Client: The target is thioredoxin from an unclassified Chlorovirus: MRTFHFCRYTYISTKHHYVFCLDYYIRMQTISVGTHLQLFRGIQSGRRHAIVKFTSKGCLACRKMTREFAKMSEVPVDVYDVEYFDNKALGNFFSIKSVPTAILFEGGAQIYRVSGIKGVQDFMNITSGIAANELCIINWDA

The starting minibinder is: MKRRKMTEKELEAMLNKIGKNRDKLDKRAKERGIGEGMTVQEVFIFIIGNLPEEEASEIMIKLVKE

Backbone model:
């Protein structure tokens, strides 16, 4: 069980089998992409909602996007951070034309995209709204 | 029967090929009856994400083969 390393120590109700992993389920996780396979496995078979974010070192707008995304710390989404210039094949595959660019995936399907810093709030609102439904589903089934 | 893994270099080449030749590859896949209405990009994400690496490699090589 990989989730134990990300869970906070918490004294929680016994209603949920994964009570030690509650913080993991409700927290945004940021993942530095090490291999292309890791990325595609994460998008398709990881958490239902994933963001693939293309950035570069020294990019001011990229830092701003990352700072804005950190405001989603209580959103159950995985953020895959891709260094654009080290991963041009992924850039070509996803038709990335500028950094920063972020793509929102739901169950492996691309459902929304933003380039630059304009529109980041709309992107975050869509992501948060969809992930709020996931939290309601988890609480209901428990 | 164990199939071989794509190397990282081969995977990069395939990502580039798909990214640069979408329309051509989508047309070819449709003509060959592969992908069942999905784009080559969509098929790639699904196969690479769900299948053992060796099996995924075999299918993707066939999908982009001239």
């Amino acid at each position: 069980m990989r989730t134990f390393h990300f869970c906070r120590y918490t004294y929680i109700s016994t209603k949920h089998h994964y009570v030690f992993c509650l913080d993991y389920y409700i927290r945004m996780q940021t993942i530095s992409v090490g291999t292309h396979l890791q990325l595609f496995r994460g998008i398709q078979s990881g958490r239902r909602h994933a963001i693939v974010k293309f950035t570069s070192k020294g990019c001011l707008a990229c830092r701003k996007m990352t700072r804005e995304f950190a405001k989603m710390s209580e959103v159950p989404v995985d953020v895959y951070d891709v260094e654009y210039f080290d991963n041009k094949a992924l850039g070509n595959f996803f038709s990335i034309k500028s950094v920063p660019t972020a793509i929102l995936f739901e169950g492996g399907a691309q459902i929304y995209r933003v380039s630059g810093i304009k529109g980041v709030q709309d992107f975050m609102n869509i992501t948060s709204g969809i992930a709020a439904n996931e939290l309601c589903i988890i609480n209901w089934d428990a | 029967m164990k199939r071989r893994k794509m190397t990282e270099k081969e995977l990069e080449a395939m990502l580039n090929k798909i990214g640069k030749n979408r329309d051509k590859l989508d047309k070819r896949a449709k003509e060959r009856g592969i992908g069942e209405g999905m784009t080559v990009q969509e098929v790639f994400i699904f196969i690479i994400g769900n299948l053992p690496e060796e099996e995924a490699s075999e299918i993707m090589i066939k999908l982009v083969k001239e």

Consultant: Every effect described here rests on a model's assessment of a predicted interface, so structures and outcomes alike are computed, not measured.

Client: The first candidate changes the binder's glutamate 12 to threonine and glutamine 41 to isoleucine. What happens?

Consultant: Predicted affinity falls. Thr12 only grazes the target's His36 and Ala89, which glutamate packs against. Ile41 still meets target Phe93 but cannot make glutamine's hydrogen bonds to that residue's backbone and to target Gln110. The bond from binder Glu8 to target His36 also disappears. Either substitution could be responsible.

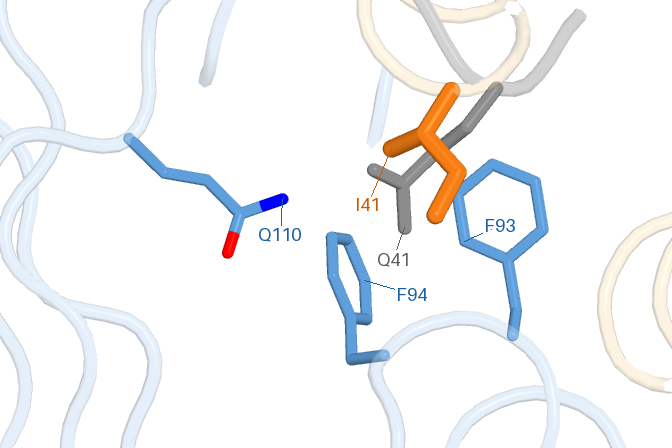
Glutamine 41 to isoleucine beside target Phe93, Phe94 and Gln110, with the old side chain gray, the new one orange and target residues blue. Throughout, dashed lines are the polar contacts of just the one model drawn; the text counts only contacts that most of the models share.

Client: What about glutamate 12 to leucine with isoleucine 18 to phenylalanine, both in the binder's first helix?

Consultant: This candidate is predicted to bind far worse. In the baseline, still the starting design, Glu12 rests against target His36 and Ala89, and Ile18 against target Phe93. The candidate cannot be placed reliably, so its contacts are unknown.

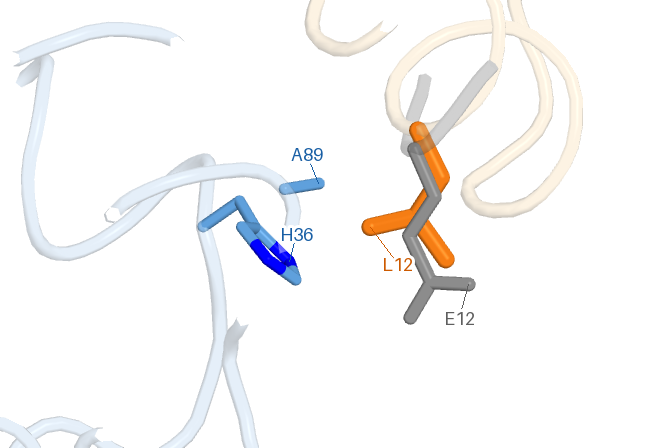
Glutamate 12 to leucine, with target His36 and Ala89.

Client: And isoleucine 48 to lysine with leucine 51 to lysine?

Consultant: Predicted affinity is much lower, with no dependable binding arrangement. Ile48, in the binder's second helix, normally lies against target Phe40, and both it and loop residue Leu51 hydrogen-bond to target Arg41 through their backbones. Positive charges may be unwelcome beside that arginine.

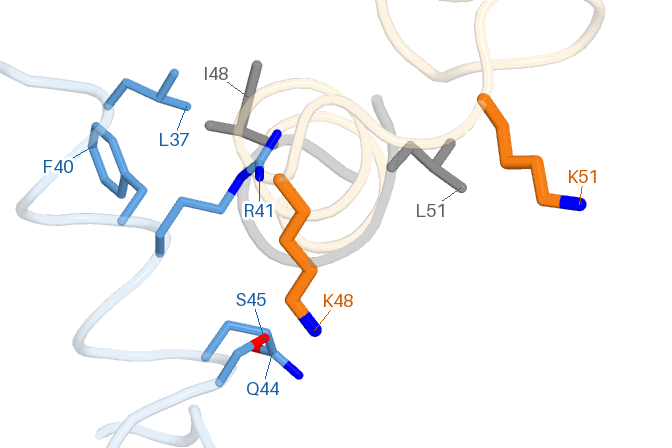
Isoleucine 48 and leucine 51 to lysine, overlaid on the baseline pose near target Phe40 and Arg41.

Client: Suppose the binder changes isoleucine 18 to glutamate and proline 52 to aspartate.

Consultant: Predicted affinity falls sharply, and the binder's position becomes uncertain. Glutamate puts a charge where isoleucine offers target Phe93 a nonpolar surface, a plausible cost. Loop residue Pro52 only brushes target Arg41, but losing its rigidity could matter too.

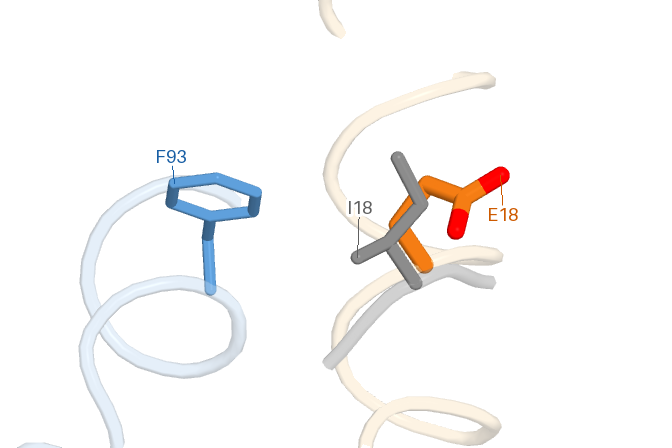
Isoleucine 18 to glutamate, with target Phe93.

Client: How does isoleucine 18 to leucine fare alone?

Consultant: It is predicted to bind far worse, and no trustworthy complex emerges. Leucine matches isoleucine in size and greasiness but branches farther from the backbone. That suggests shape matters here, whether for meeting target Phe93 or for the binder's own packing.

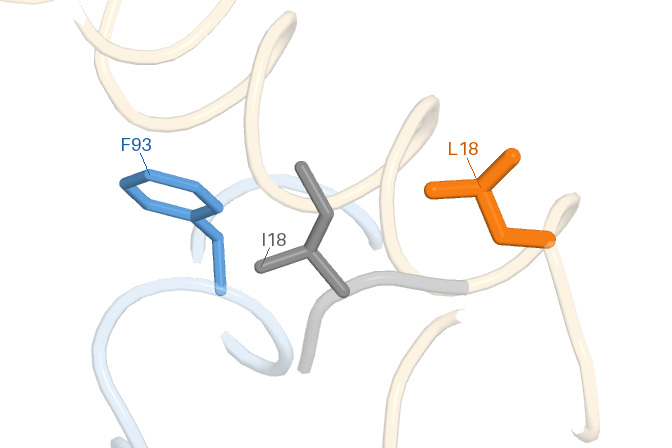
Isoleucine 18 to leucine, overlaid on the baseline pose beside target Phe93.

Client: What does leucine 15 to tyrosine do?

Consultant: Predicted affinity is far lower. Leu15, on the binder's first helix, nestles among the target's His36, Phe40, Ala89, Leu90 and Phe93. A larger ring with a polar tip probably fits this mostly nonpolar hollow poorly, though there is no reliable structure to confirm it.

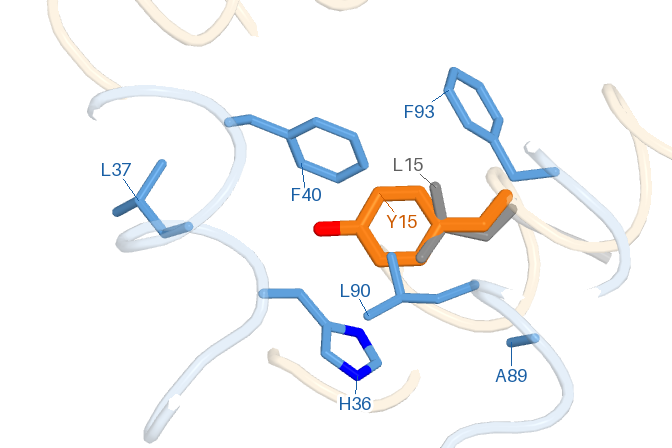
Leucine 15 to tyrosine among target His36, Phe40, Ala89, Leu90 and Phe93.

Client: How about lysine 20 to proline plus glutamine 41 to leucine?

Consultant: Predicted affinity falls steeply, leaving the docking unresolved. Binder Lys20 hardly reaches target Asn92, but proline could disrupt the first helix. Leucine, meanwhile, cannot reproduce Gln41's hydrogen bonds to target Phe93 and Gln110. The two effects cannot be separated.

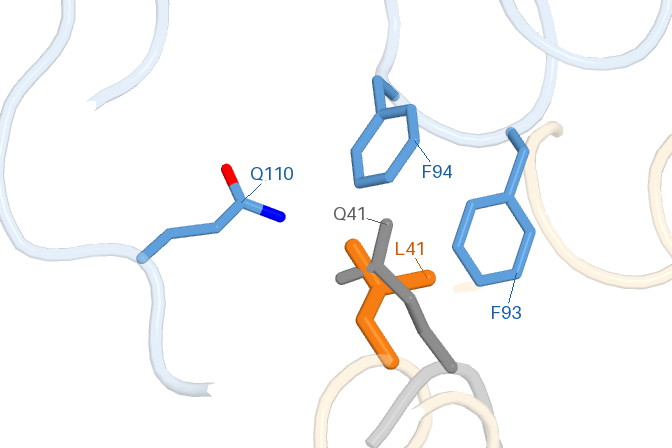
Glutamine 41 to leucine, with target Phe93, Phe94 and Gln110.

Client: And isoleucine 45 to phenylalanine, in the binder's second helix?

Consultant: That candidate is predicted to bind worse. The ring keeps isoleucine's contacts with target Phe40 and Phe93 and also reaches target Ile43, Phe94 and Phe105. However, binder Gln41 loses its hydrogen bond to target Gln110. The extra bulk may disturb neighboring geometry more than the added packing can repay.

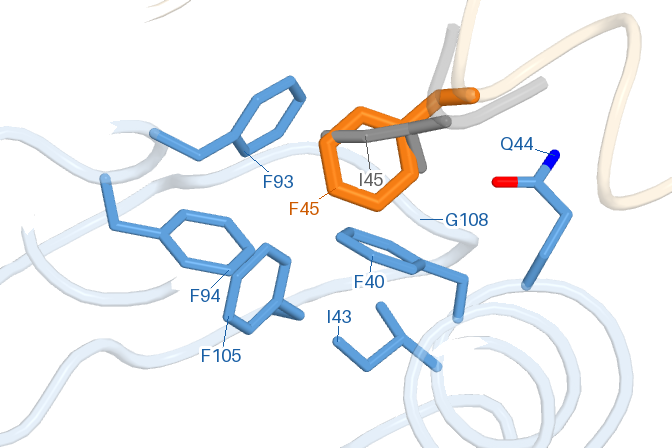
Isoleucine 45 to phenylalanine among target Phe40, Ile43, Phe93, Phe94 and Phe105.

Client: What follows from leucine 15 to valine with asparagine 50 to histidine?

Consultant: Predicted affinity is about the same, so the baseline stays. Val15 touches the same target residues as leucine, suggesting the hollow accepts a smaller aliphatic group, and His50 keeps the contact with target Gln44. Binder Glu8 and Leu11 gain contacts with target His36 and Leu37 respectively, while binder Glu12 loses its packing against target Ala89.

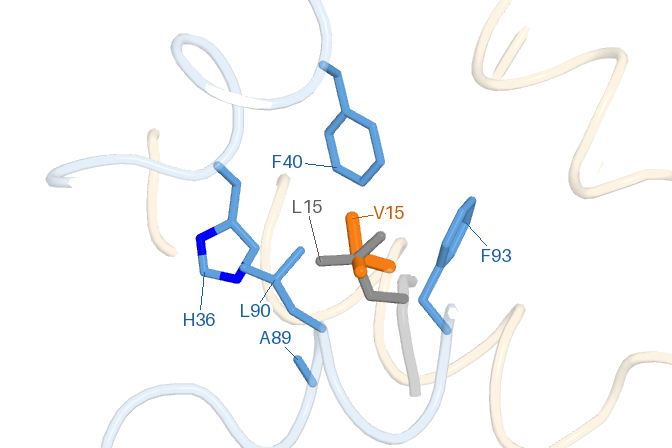
Leucine 15 to valine among target His36, Phe40, Ala89, Leu90 and Phe93.

Client: What about lysine 20 to tyrosine by itself?

Consultant: Predicted affinity is much lower, and the model settles on no convincing placement. Binder Lys20 only skims target Asn92, so the contacts do not explain the loss.

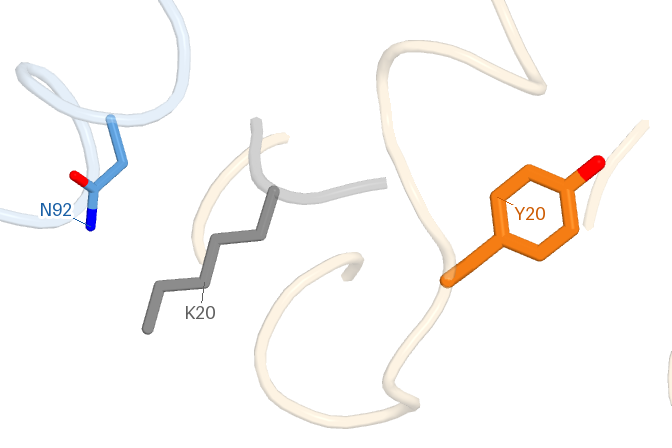
Lysine 20 to tyrosine, overlaid on the baseline pose near target Asn92.

Client: And glutamate 8 to aspartate with glycine 19 to alanine?

Consultant: Predicted affinity is essentially unchanged, and the pair is not kept. On the first helix, Asp8 retains a hydrogen bond to target His36, adds one to its backbone, and packs against it and target Thr35. Ala19 settles against target Asn92. Other contacts form too, but binder Asn16 loses its hydrogen bond to that asparagine, so gains and losses may cancel.

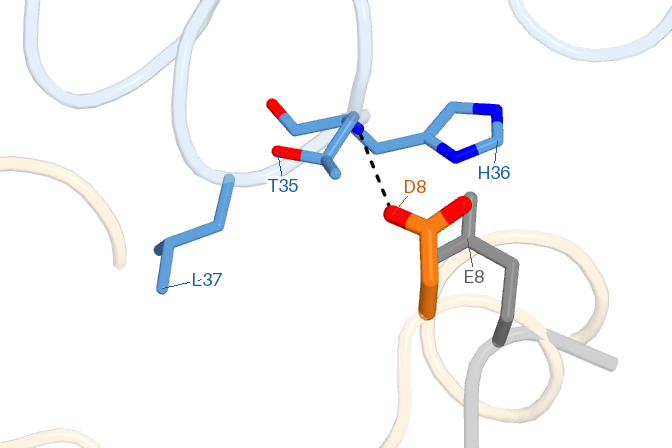
Glutamate 8 to aspartate, with target Thr35, His36 and Leu37.

Client: How do leucine 11 to methionine and glutamate 12 to serine fare together?

Consultant: Predicted affinity rises, and this candidate becomes the baseline. Met11 lies against target His36 as leucine does, while Ser12 largely gives up glutamate's packing against target His36 and Ala89. These contacts do not account for the gain, and neither substitution can take the credit alone.

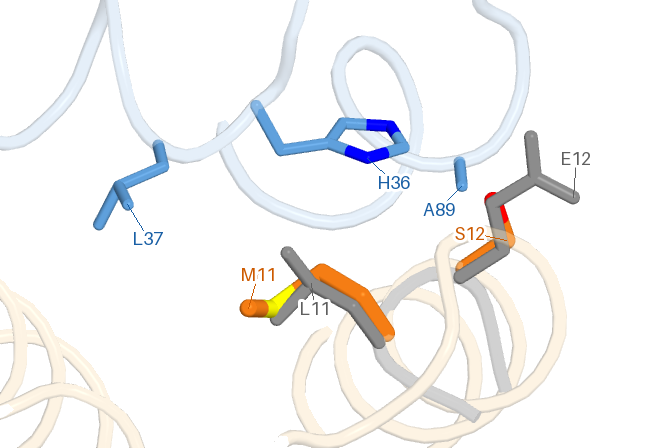
Leucine 11 to methionine and glutamate 12 to serine, with target His36, Leu37 and Ala89.

Client: On that baseline, what does glycine 19 to alanine do alone?

Consultant: It is predicted to bind better and is carried forward. Glycine scarcely reaches target Asn92 and Phe93, whereas alanine packs against that asparagine. Binder Glu8 and Ser12 also gain hydrogen bonds to target His36. The added methyl group may fill a small gap and steady the helix. Its earlier neutral showing could reflect the accompanying Asp8 or the different residues at binder positions 11 and 12.

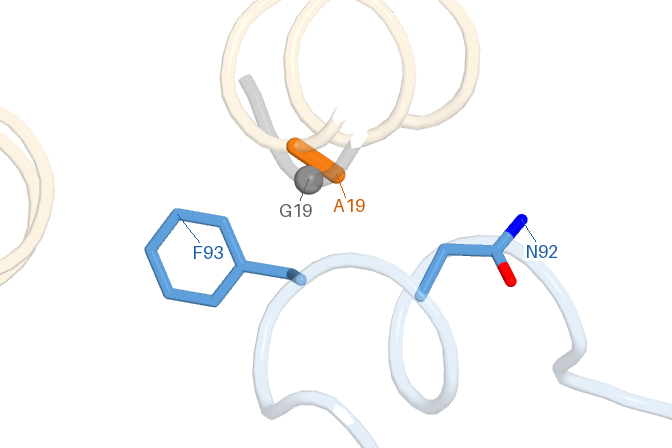
Glycine 19 to alanine, with target Asn92 and Phe93.

Client: What about isoleucine 18 to glutamine with glutamate 53 to aspartate?

Consultant: Predicted affinity falls a long way, with no credible complex to inspect. Glutamine makes the binder's contact with target Phe93 polar, while aspartate shortens a third-helix side chain that leans on target Leu37. The result fits the sensitivity of position 18, although Asp53 may contribute.

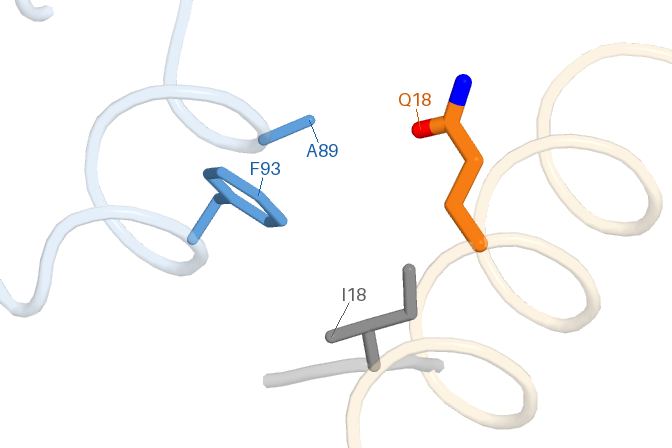
Isoleucine 18 to glutamine, overlaid on the baseline pose near target Ala89 and Phe93.

Client: And methionine 11 to histidine with leucine 51 to glutamate?

Consultant: This pair is predicted to bind much worse. His11 still touches target His36 and adds target Phe40, and Glu51 preserves the backbone hydrogen bond to target Arg41, but binder Ser12 loses its bond to target His36. Replacing nonpolar side chains with polar ones may be costly, though the contacts alone hardly explain so large a drop.

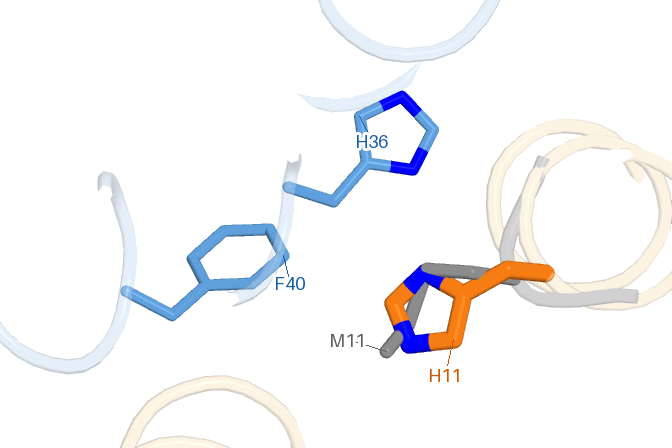
Methionine 11 to histidine, with target His36 and Phe40.

Client: What happens with asparagine 50 to glycine?

Consultant: Predicted affinity is lower. In this baseline, Asn50 makes only glancing contact with target Gln44 and Ser45. Glycine does likewise and also grazes target Arg41. With so little changing at the interface, a looser end to the binder's second helix is one possible cause.

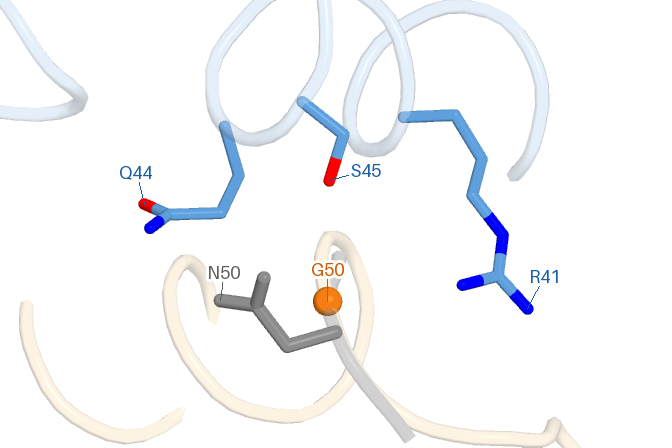
Asparagine 50 to glycine, with target Arg41, Gln44 and Ser45.

Client: How about glutamate 42 to tyrosine, in that same helix?

Consultant: Predicted affinity is far lower. Glutamate has no consistent partner on the target, while tyrosine reaches target Gly108 and Ala109. The new contact does not explain the decline, but it shows that touching more surface need not help.

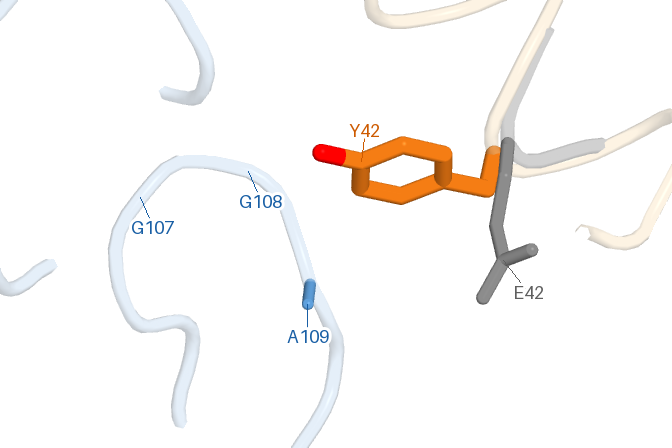
Glutamate 42 to tyrosine, with target Gly107, Gly108 and Ala109.

Client: And isoleucine 48 to methionine with leucine 51 to tyrosine?

Consultant: Predicted affinity is higher, and both substitutions are kept. Met48 still rests against target Phe40, and both positions retain their backbone hydrogen bonds to target Arg41. Flexible methionine may fit the ring more comfortably, but the unchanged contacts reveal neither the cause nor which substitution matters.

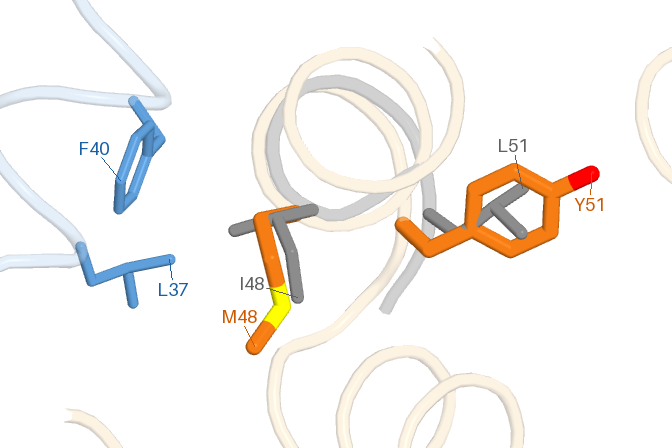
Isoleucine 48 to methionine and leucine 51 to tyrosine, with target Leu37 and Phe40.

Client: Which design comes out best overall?

Consultant: That last candidate, which is predicted to bind far better than the start and has a confidently modelled interface. It carries Met11, Ser12, Ala19, Met48 and Tyr51: MKRRKMTEKEMSAMLNKIAKNRDKLDKRAKERGIGEGMTVQEVFIFIMGNYPEEEASEIMIKLVKE

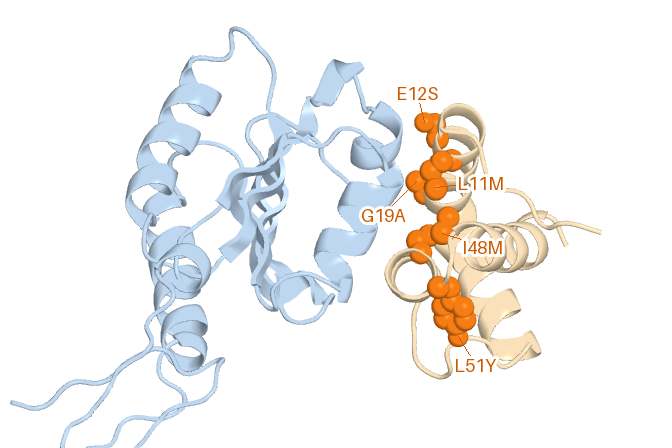
The final complex, with the target pale blue, the binder pale orange and side chains that differ from the start as orange spheres.

Client: So what does this target want from a binder?

Consultant: The predictions favor closely fitted nonpolar side chains over the target's Phe40 and Phe93, supplied by binder Leu15, Ile18, Phe44, Ile45 and Met48. Position 15 suits an aliphatic residue, with valine tolerated in a paired substitution. Position 18 prefers isoleucine even to leucine, and position 45 prefers it to phenylalanine.

Around that core, the favored design places hydrogen-bonding groups. Binder Glu8 and Ser12 engage target His36, with binder Met11 packed alongside. Binder Asn16 and Arg22 bond to the target stretch from Asn92 to Ser95, and binder Gln41 bridges target Phe93's backbone and Gln110. The binder's backbone at 48, 49 and 51 holds target Arg41 and Ser45. Alanine is favored over glycine at binder position 19, while Met11 with Ser12, and Met48 with Tyr51, are supported only as pairs.

In the binder, the predictions argue against the aromatic replacements at 15, 20, 42 and 45, and against glycine at 50. Less certainly, since these come in pairs, they discourage charges at 18, 48 and 51 and nonpolar replacements for Gln41.